# Shaping a nanobody against RuvC

Target, the crossover junction endodeoxyribonuclease RuvC from Actinomycetota: MFVLGVDPGLTRCGYCVLRVSRHKTEAVALGVLRTDPASAIPVRLAELWADIRQLLNEFSPQAVAIERVLFQTNVRTAMSVAQASGIVMAEAASRGIDVVEYSPNQVKDAVAGYGGADKEQVQQMVQVLLKLDEPPRPADAADAAAIALTHVAFTAGLQFASVRGTST

Starting nanobody: DVQLVESGGGLVQAGGSLRLSCAASGFIPNILWIYWGRQAPGKGREWVSGIHIVFNVAAYASSVKGRFTISRDNAKNTLYLQMNNLKPEDTALYYCARDTYYGDDPIRYWGQGTQVTVSS

Predicted complex (target, then binder):
């Protein structure tokens, strides 16, 4: 089965496609979707949308994992990231593909084992978890891989549980 | 009930070794990580080493890489930490922990810890 991870952005949108089997998780595609920063925003959104459609056509993933957009320090950047995210989610949902959002802390917890991990630690752990010779590049693609791995970790854990329990 | 019980701590001279054990009992669903953390007096908690259950991969904090080795025995439901070439800065309360997924919130289980003291 295939899982698409997305690190949304208008100028640079990271993606990673994982092939998941019972005993193996491997990256089969990694990259960055780019738009021309000289183009108007609607044109750039249309370019991104076309690229997302092509990815979904090629891999037909069972799920799209995407990082939740949070307002941090730059409102203009957050708005364009939200626009890019909306395109990805809408296209996936229109195809009946499961879309799951993950917070940055969920990604850090799933990939590095605690929410206080820094970005370099998460990227190093992507290399370790996928058994790569080098950390994946560019950084946007590594971030998308972390998001995809987060989805695999959370869904595989539910898949293998025989009895549910709670902390008391 | 879920219990995590650490053992194997103690006083050791710098350059020495210790092996910590964490015996787990009870059922913990949807485990993502099993790991060792540590907390020195007056400091925050530090992640030391873990095994990712889904991907079956061991990982180490940079401060202990090459000196510490994590392992497990699934038949005994026990996690181990072999600590070699110990330094005074390794002095801390060492605890084992498990991160699991439940709904929207992570649930963390941890033991009471075992004290490691490294003298110069």
């Amino acid at each position: 089965m295939f899982v698409l991870g997305v690190d949304p952005g208008l100028t640079r949108c990271g993606y990673c496609v994982l092939r998941v089997s019972r005993h193996k998780t491997e990256a089969v595609a990694l990259g960055v979707l780019r738009t021309d920063p000289a183009s108007a925003i609607p044109v750039r959104l249309a370019e991104l949308w076309a690229d997302i459609r092509q990815l979904l056509n090629e891999f037909s993933p069972q799920a799209v994992a995407i990082e939740r957009v949070l307002f941090q320090t730059n409102v203009r950047t957050a708005m364009s990231v939200a626009q890019a995210s909306g395109i990805v989610m809408a296209e996936a949902a229109s195809r009946g593909i499961d879309v799951v959002e993950y917070s940055p802390n969920q990604v850090k917890d799933a990939v590095a084992g605690y929410g206080g991990a820094d970005k370099e630690q998460v990227q190093q752990m992507v290399q370790v978890l996928l058994k790569l010779d080098e950390p994946p590049r560019p950084a946007d693609a590594a971030d998308a891989a972390a998001i995809a791995l987060t989805h695999v970790a959370f869904t595989a854990g539910l898949q293998f549980a025989s009895v549910r329990g709670t902390s008391t | 009930d879920v219990q995590l019980v650490e053992s194997g701590g103690g006083l050791v001279q710098a350059g020495g070794s210790l092996r910590l054990s964490c015996a787990a009992s009870g059922f913990i669903p949807n485990i993502l990580w099993i790991y060792w953390g540590r907390q020195a007096p007056g400091k925050g908690r530090e992640w030391v080493s873990g095994i990712h259950i889904v991907f079956n991969v061991a990982a180490y904090a940079s401060s202990v890489k090459g000196r510490f080795t994590i392992s497990r025995d699934n038949a005994k439901n026990t996690l181990y930490l072999q600590m070699n070439n110990l330094k005074p800065e390794d002095t801390a309360l060492y605890y084992c922990a498990r991160d699991t997924y439940y709904g929207d919130d992570p649930i963390r289980y941890w033991g009471q810890g075992t004290q490691v003291t490294v003298s110069s």

The site is mostly helical. A largely hydrophobic surface of the target runs through Ala110, Met125, Leu129, Leu149, Ala153 and Phe154, bordered by acidic Asp109 and a loop carrying Gly113 and Tyr114. The nanobody meets it with its three binding loops, CDR1 to CDR3, and framework residue Trp47.

All structures and binding effects described here are predicted by computation, and none is measured. Numbering is sequential along each chain and follows no antibody scheme. Each variant mutates the incumbent, the best nanobody so far, and its mutations carry forward only if it becomes the new incumbent.

## The edges of the interface

What comes of phenylalanine in place of Tyr102, a CDR3 residue with no lasting target contact?

Predicted binding stays about the same. Phenylalanine does not engage the target either, so the lost hydroxyl probably has no job at the interface.

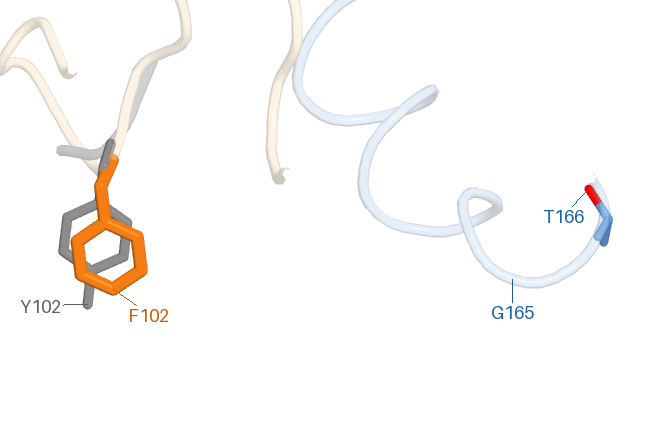
Phenylalanine (orange) in place of Tyr102 (gray), with target Gly165 and Thr166 in blue. Only one of the repeated predictions is pictured each time, with dashes for its possible hydrogen bonds; the text counts only contacts that most of the models share.

How about histidine in place of CDR1's Pro29, which also lacks a steady partner?

The variant is expected to bind much like the incumbent. Histidine only grazes the target's Ala161, apparently too lightly to matter.

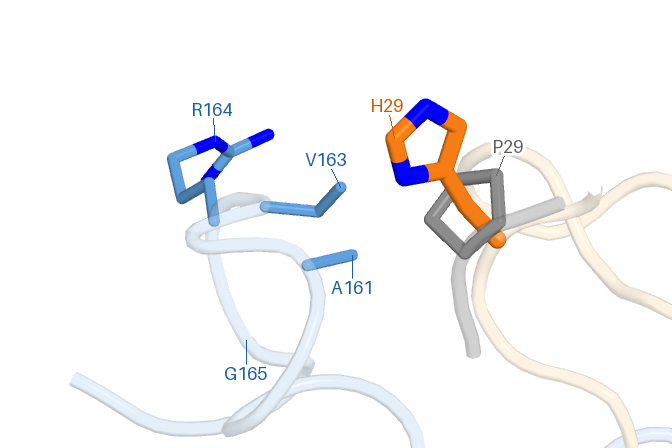
Histidine in place of Pro29, with target Ala161, Val163 and Arg164.

## The hydrophobic surface and its surroundings

What follows from glutamine in place of Leu32, histidine in place of Phe55 and tryptophan in place of Tyr109?

CDR1's Leu32 rests on target Ala153 and Phe154, CDR2's Phe55 nestles among target Thr25, Leu129, Leu149 and Val152, and CDR3's Tyr109 has no regular contact. A far weaker binder is expected, with no reliable placement on the target. Putting polar groups against hydrophobic surface is a plausible cause, though no single mutation can be blamed.

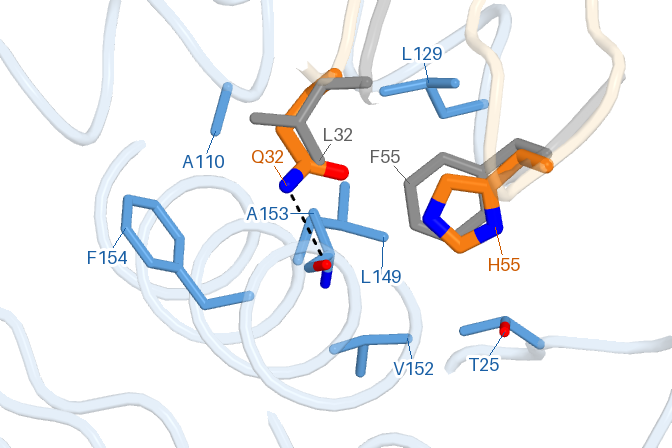
Histidine in place of Phe55 and glutamine in place of Leu32, with target Leu129, Leu149, Ala153 and Phe154.

What about aspartate in place of Trp33, tryptophan in place of both Val54 and Ala59, and lysine in place of Tyr109?

CDR1's Trp33 hydrogen-bonds to the target's Ala110 backbone and lies against its Val111, Ala112, Gly113 and Met125. In CDR2, Val54 touches target Ala153 and Ala59 touches target Met125, while Tyr109 is unengaged. This variant is predicted to bind far more weakly. Its position is unresolved, but burying a charge and crowding CDR2 could both contribute.

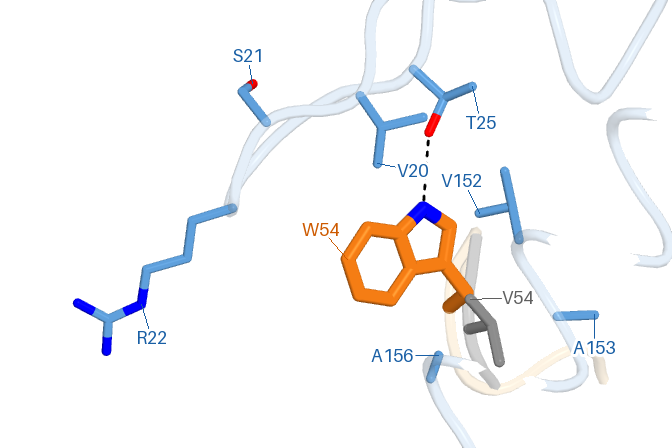
Tryptophan in place of Val54, with target Thr25, Val152, Ala153 and Ala156.

How does the nanobody fare with valine in place of Phe27, arginine in place of Tyr102 and proline in place of Arg108?

Of these, only CDR3's Arg108 holds the target, through a salt bridge to Asp109. Expected binding is essentially unchanged. The bridge disappears, as does binder Val57's contact with target Val128, and CDR1's Val27 merely brushes target Thr166. New contacts may compensate: binder Asp99 meets Asp109, Tyr101 hydrogen-bonds to it, and Pro106 reaches target Asn105.

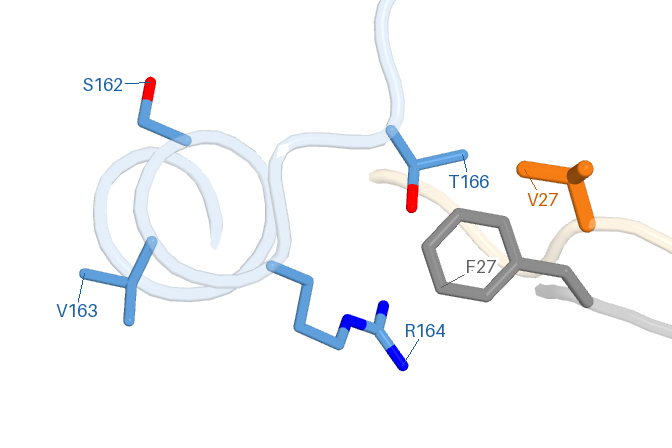
Valine in place of Phe27, with target Ser162, Val163, Arg164 and Thr166.

Does isoleucine in place of Val54, which leans on target Ala153, make a difference?

It is expected to be neither a stronger nor a weaker binder. Isoleucine also reaches target Ala156, and binder Phe55 picks up Ala153, but added contact need not bring a gain.

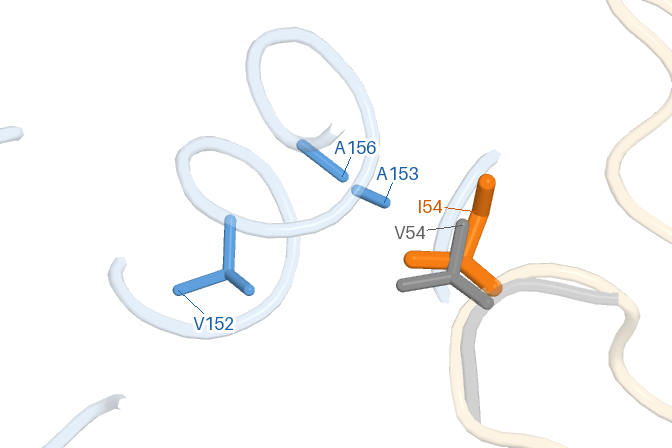
Isoleucine in place of Val54, with target Val152, Ala153 and Ala156.

And isoleucine in place of Phe55, the ring lying among target Thr25, Leu129, Leu149 and Val152?

This mutation alone is expected to make a far weaker binder, and no dependable complex emerges. Isoleucine is hydrophobic too, so the patch probably needs the reach or flat shape of the ring.

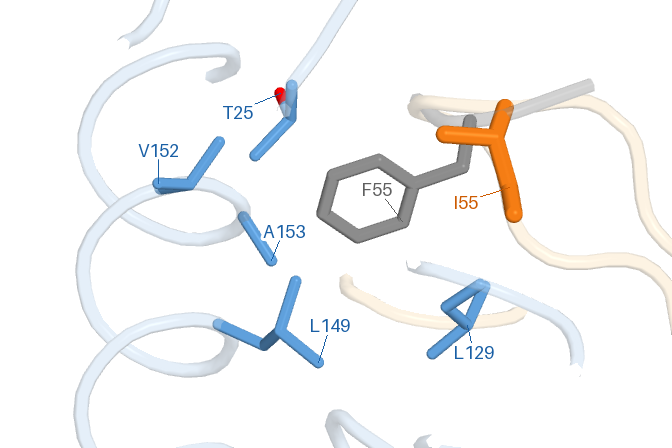
Isoleucine in place of Phe55, with target Thr25, Leu129, Leu149 and Val152.

## Around the target's Asp109 and Val128

What does leucine in place of Asp99 do, where CDR3 just skims target Gly113?

The variant is expected to be a far stronger binder and becomes the incumbent. Leu99 settles against target Asp109 and Gly113, while binder Tyr101 now touches Asp109 and hydrogen-bonds to it. Removing a negative charge near the target's acid likely relieves repulsion, and leucine supplies packing surface as well.

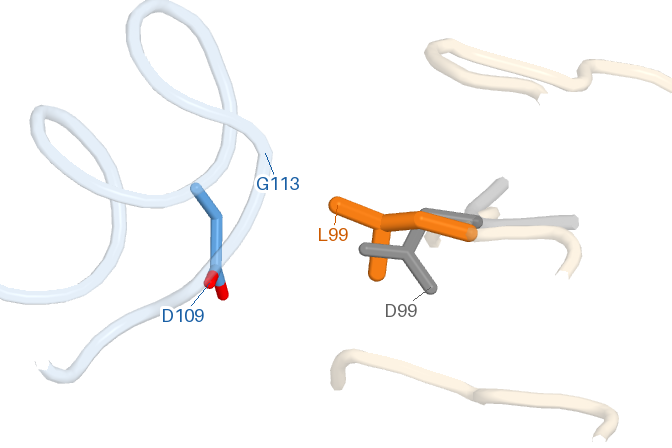
Leucine in place of Asp99, with target Asp109 and Gly113.

What results from isoleucine in place of Leu32, threonine in place of Val57, valine in place of Tyr101 and asparagine in place of Asp104?

Leu32 contacts target Ala153 and Phe154, and CDR2's Val57 contacts target Val128 and Leu129. Tyr101 spans target Gln106, Asp109 and Phe154, and CDR3's Asp104 hydrogen-bonds to Gln106. A stronger binder is expected, so all four mutations carry forward.

Ile32 and Thr57 preserve the packing, and Thr57 adds a hydrogen bond to target Lys131. Val101 keeps only Phe154, and Asn104 bonds to Gln106 through backbone. Elsewhere, binder Pro106 meets Asp109 and Arg108 bonds to the target's Gly113 backbone. The new bonds and the removal of another acid may help, but the credit cannot be divided.

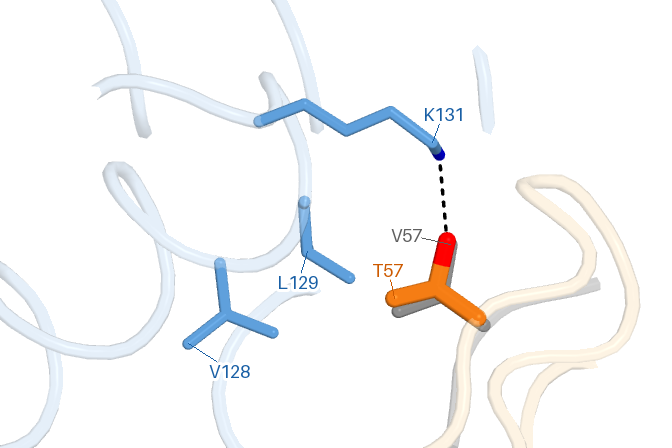
Threonine in place of Val57, with target Val128, Leu129 and Lys131.

What of proline in place of both Ile32 and Ala58, threonine in place of Ile34 and leucine in place of Pro106?

Ile32 sits on target Ala153 and Phe154, CDR2's Ala58 grazes target Val128, CDR1's Ile34 has no stable contact, and Pro106 touches target Asp109. Predicted binding is far weaker, with no trustworthy bound arrangement. One possibility is that CDR1 loses its shape, since proline restricts the backbone and threonine makes position 34 more polar.

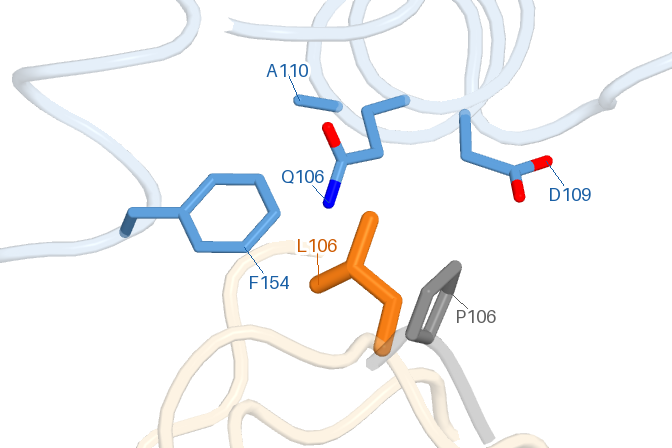
Leucine in place of Pro106, with target Gln106, Asp109, Ala110 and Phe154.

How does CDR3 respond to tryptophan in place of Val101, lysine in place of Pro106 and isoleucine in place of Arg108?

Val101 touches target Phe154, Pro106 touches target Asp109, and Arg108 links to both Asp109 and the Gly113 backbone. The variant is expected to be a weaker binder. Trp101 covers target Gln106, Asp109 and Phe154, and Lys106 forms its own salt bridge to Asp109. However, Ile108 holds nothing and binder Asn104 loses its bond to Gln106, losses that may outweigh the gains.

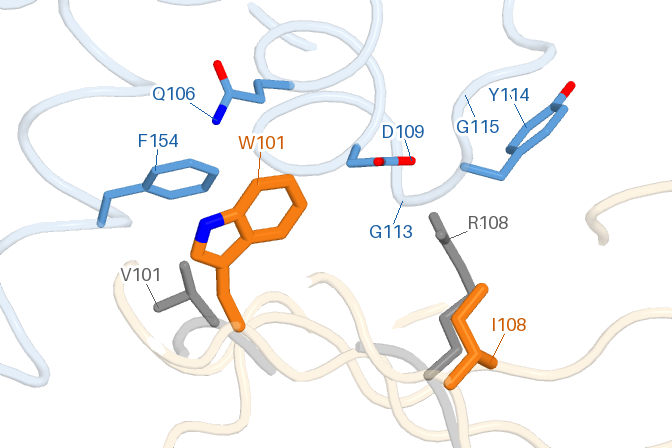
Tryptophan in place of Val101 and isoleucine in place of Arg108, with target Gln106, Asp109, Gly113 and Phe154.

## The target's Ala110 backbone and CDR2

What happens with tyrosine in place of Trp33, tryptophan in place of His52 and lysine in place of Pro106?

Trp33 and CDR2's His52 both hydrogen-bond to the target's Ala110 backbone. His52 also touches target Leu129, and Pro106 rests on target Asp109. The expectation is a far weaker binder, which cannot be placed with any certainty. The new rings can donate hydrogen bonds, but perhaps not from the positions this backbone requires.

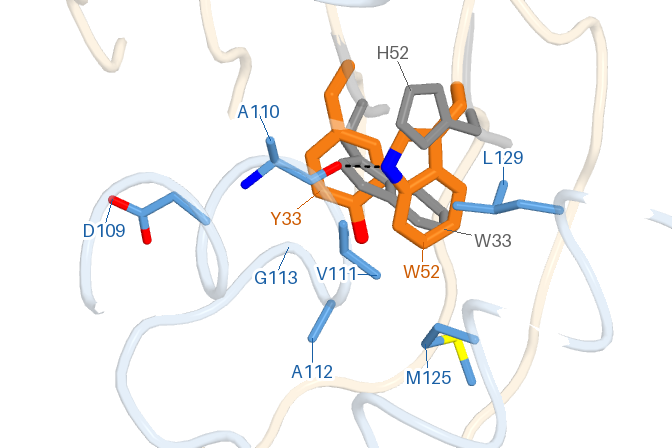
Tryptophan in place of His52 and tyrosine in place of Trp33, with target Ala110, Met125 and Leu129.

What about leucine in place of Trp33 alone, where the ring spans target Ala110 through Gly113 and Met125?

Binding is predicted to be far weaker. Leu33 retains only Gly113, and binder Pro106 leaves target Asp109. Binder Tyr35 and Trp47 gain hydrogen bonds to the target backbone at Gly113 and Ala112 respectively, but these apparently cannot replace tryptophan's broad surface and its bond to Ala110.

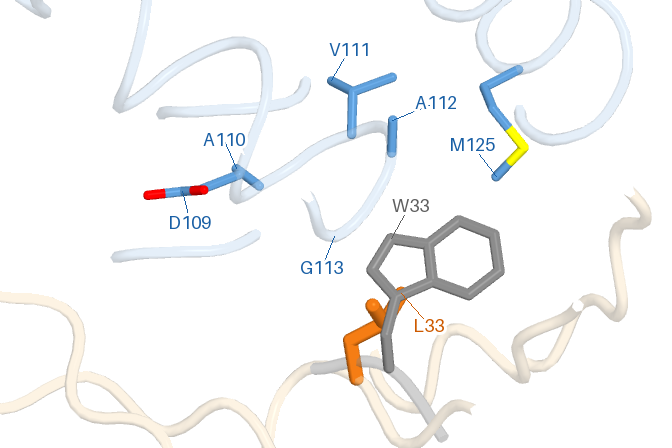
Leucine in place of Trp33, with target Ala110, Val111, Ala112, Gly113 and Met125.

How does CDR2 take phenylalanine in place of both His52 and Val54, isoleucine in place of Phe55 and tryptophan in place of Thr57?

His52 bonds to target Ala110, Val54 touches target Val152, Ala153 and Ala156, Phe55 occupies the patch by target Leu149, and Thr57 meets target Val128, Leu129 and Lys131. This is expected to be a far weaker binder, and its docking is uncertain. Ile55, already damaging alone, could account for that, leaving the other mutations hard to judge.

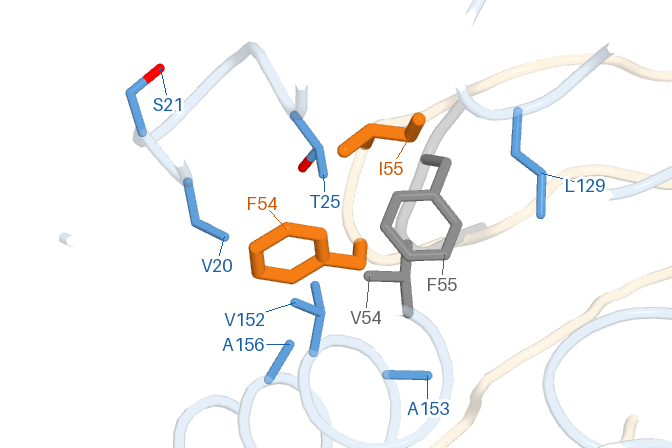
Phenylalanine in place of Val54 and isoleucine in place of Phe55, with target Thr25, Leu129, Val152 and Ala153.

Does anything change with valine in place of Ile53, a CDR2 residue without a consistent target contact?

Predicted binding holds level, and the incumbent stays. Valine is equally unengaged, which probably explains why trimming a carbon matters little.

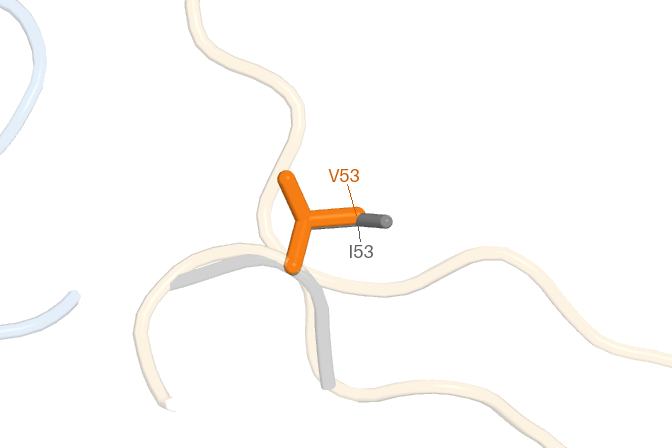
Valine in place of Ile53, with no target residue near enough to show.

What comes of valine in place of His52, methionine in place of Thr57, phenylalanine in place of Asn104 and asparagine in place of Pro106?

The first three old residues hydrogen-bond to target Ala110, Lys131 and Gln106 respectively, and Pro106 lies against target Asp109. A far weaker binder is expected, with no clear bound position. Valine cannot reproduce histidine's side-chain hydrogen bond, a plausible cost that this variant does not isolate.

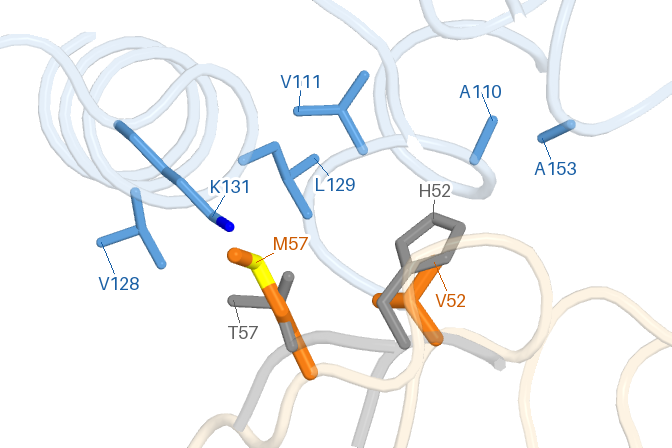
Methionine in place of Thr57 and valine in place of His52, with target Ala110, Val128, Leu129 and Lys131.

## Around the target's Phe154

What follows from valine in place of Ile53, proline in place of Ala58 and leucine in place of Pro106?

Ile53 has no steady partner, Ala58 brushes target Val128, and Pro106 touches target Asp109. The variant is expected to be a stronger binder and takes over as incumbent. Val53 and Pro58 add no contacts, whereas Leu106 stretches across target Gln106, Asp109 and Phe154, and binder Ile32 gives up Phe154.

Leucine's wider packing may explain the gain, though it is never tested alone. Since Pro58 and Leu106 are tolerated here, their earlier setback more likely stems from the accompanying CDR1 mutations.

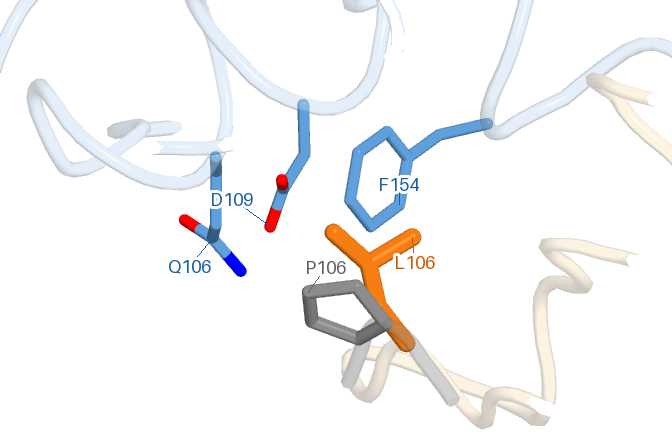
Leucine in place of Pro106, with target Gln106, Asp109 and Phe154.

How about phenylalanine in place of Ile32, serine in place of Val101 and aspartate in place of Arg108?

Ile32 touches target Ala153, Val101 touches target Phe154, and Arg108 holds target Asp109 and Gly113. Expected binding is far weaker. Phe32 reaches target Ala110, Ala153 and Phe154, and Ser101 still meets Phe154, but Asp108 loses arginine's salt bridge and hydrogen bond. Because proline at 108 is tolerated in an earlier combination, repulsion from Asp109 may matter more than the missing bridge, and the other mutations may contribute.

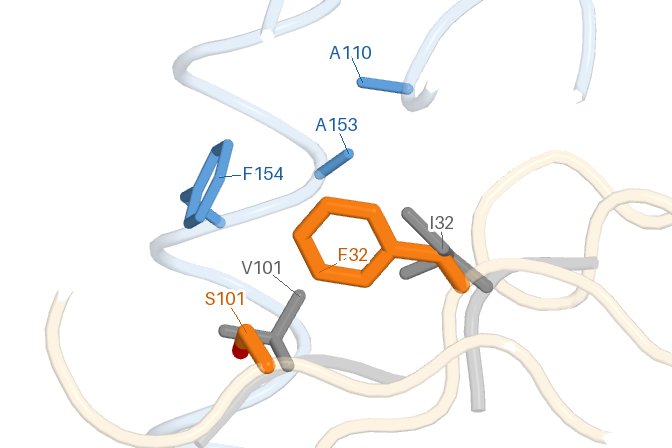
Phenylalanine in place of Ile32 and serine in place of Val101, with target Ala110, Ala153 and Phe154.

## The whole interface

The best design carries Ile32, Val53, Thr57, Pro58, Leu99, Val101, Asn104 and Leu106. It is expected to be a far stronger binder than the starting nanobody, and its interface is modelled with confidence.

Its sequence: DVQLVESGGGLVQAGGSLRLSCAASGFIPNIIWIYWGRQAPGKGREWVSGIHVVFNTPAYASSVKGRFTISRDNAKNTLYLQMNNLKPEDTALYYCARLTVYGNDLIRYWGQGTQVTVSS

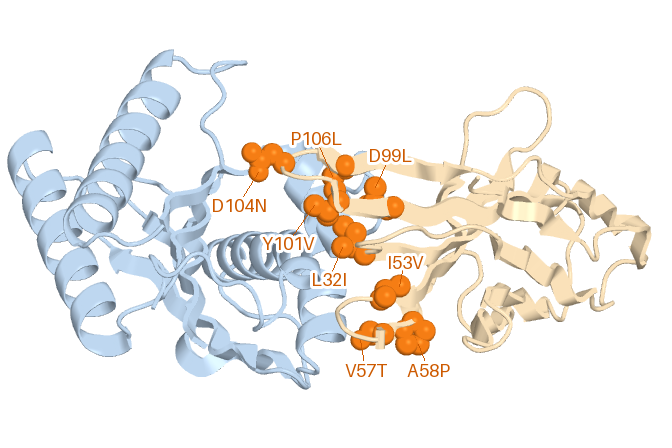
The final complex, with the target pale blue, the binder pale orange and side chains that differ from the start as orange spheres.

What does this target want from a binder?

The predictions favor keeping Trp33, whose broad ring packs while bonding to the target's Ala110 backbone, and Phe55 on the patch around target Leu129 and Leu149. The aliphatic replacement tried at each sharply weakens predicted binding. His52 also looks worth keeping, although it is only ever mutated in company. Around them, binder Trp47 covers target Tyr114, and small to medium side chains at 32, 54, 57 and 59 line the hydrophobic surface.

Near target Asp109, the predictions favor hydrophobic packing from CDR3, most clearly Leu99. Val101, Asn104 and Leu106 have support only in combinations, as does retaining Arg108 for its salt bridge. The predictions argue against acids at binder positions 99 and probably 108, and against combinations that put polar or oversized groups on the hydrophobic surface or proline at 32. The mutations tried alone at unengaged positions 29, 53 and 102 offer no expected gain.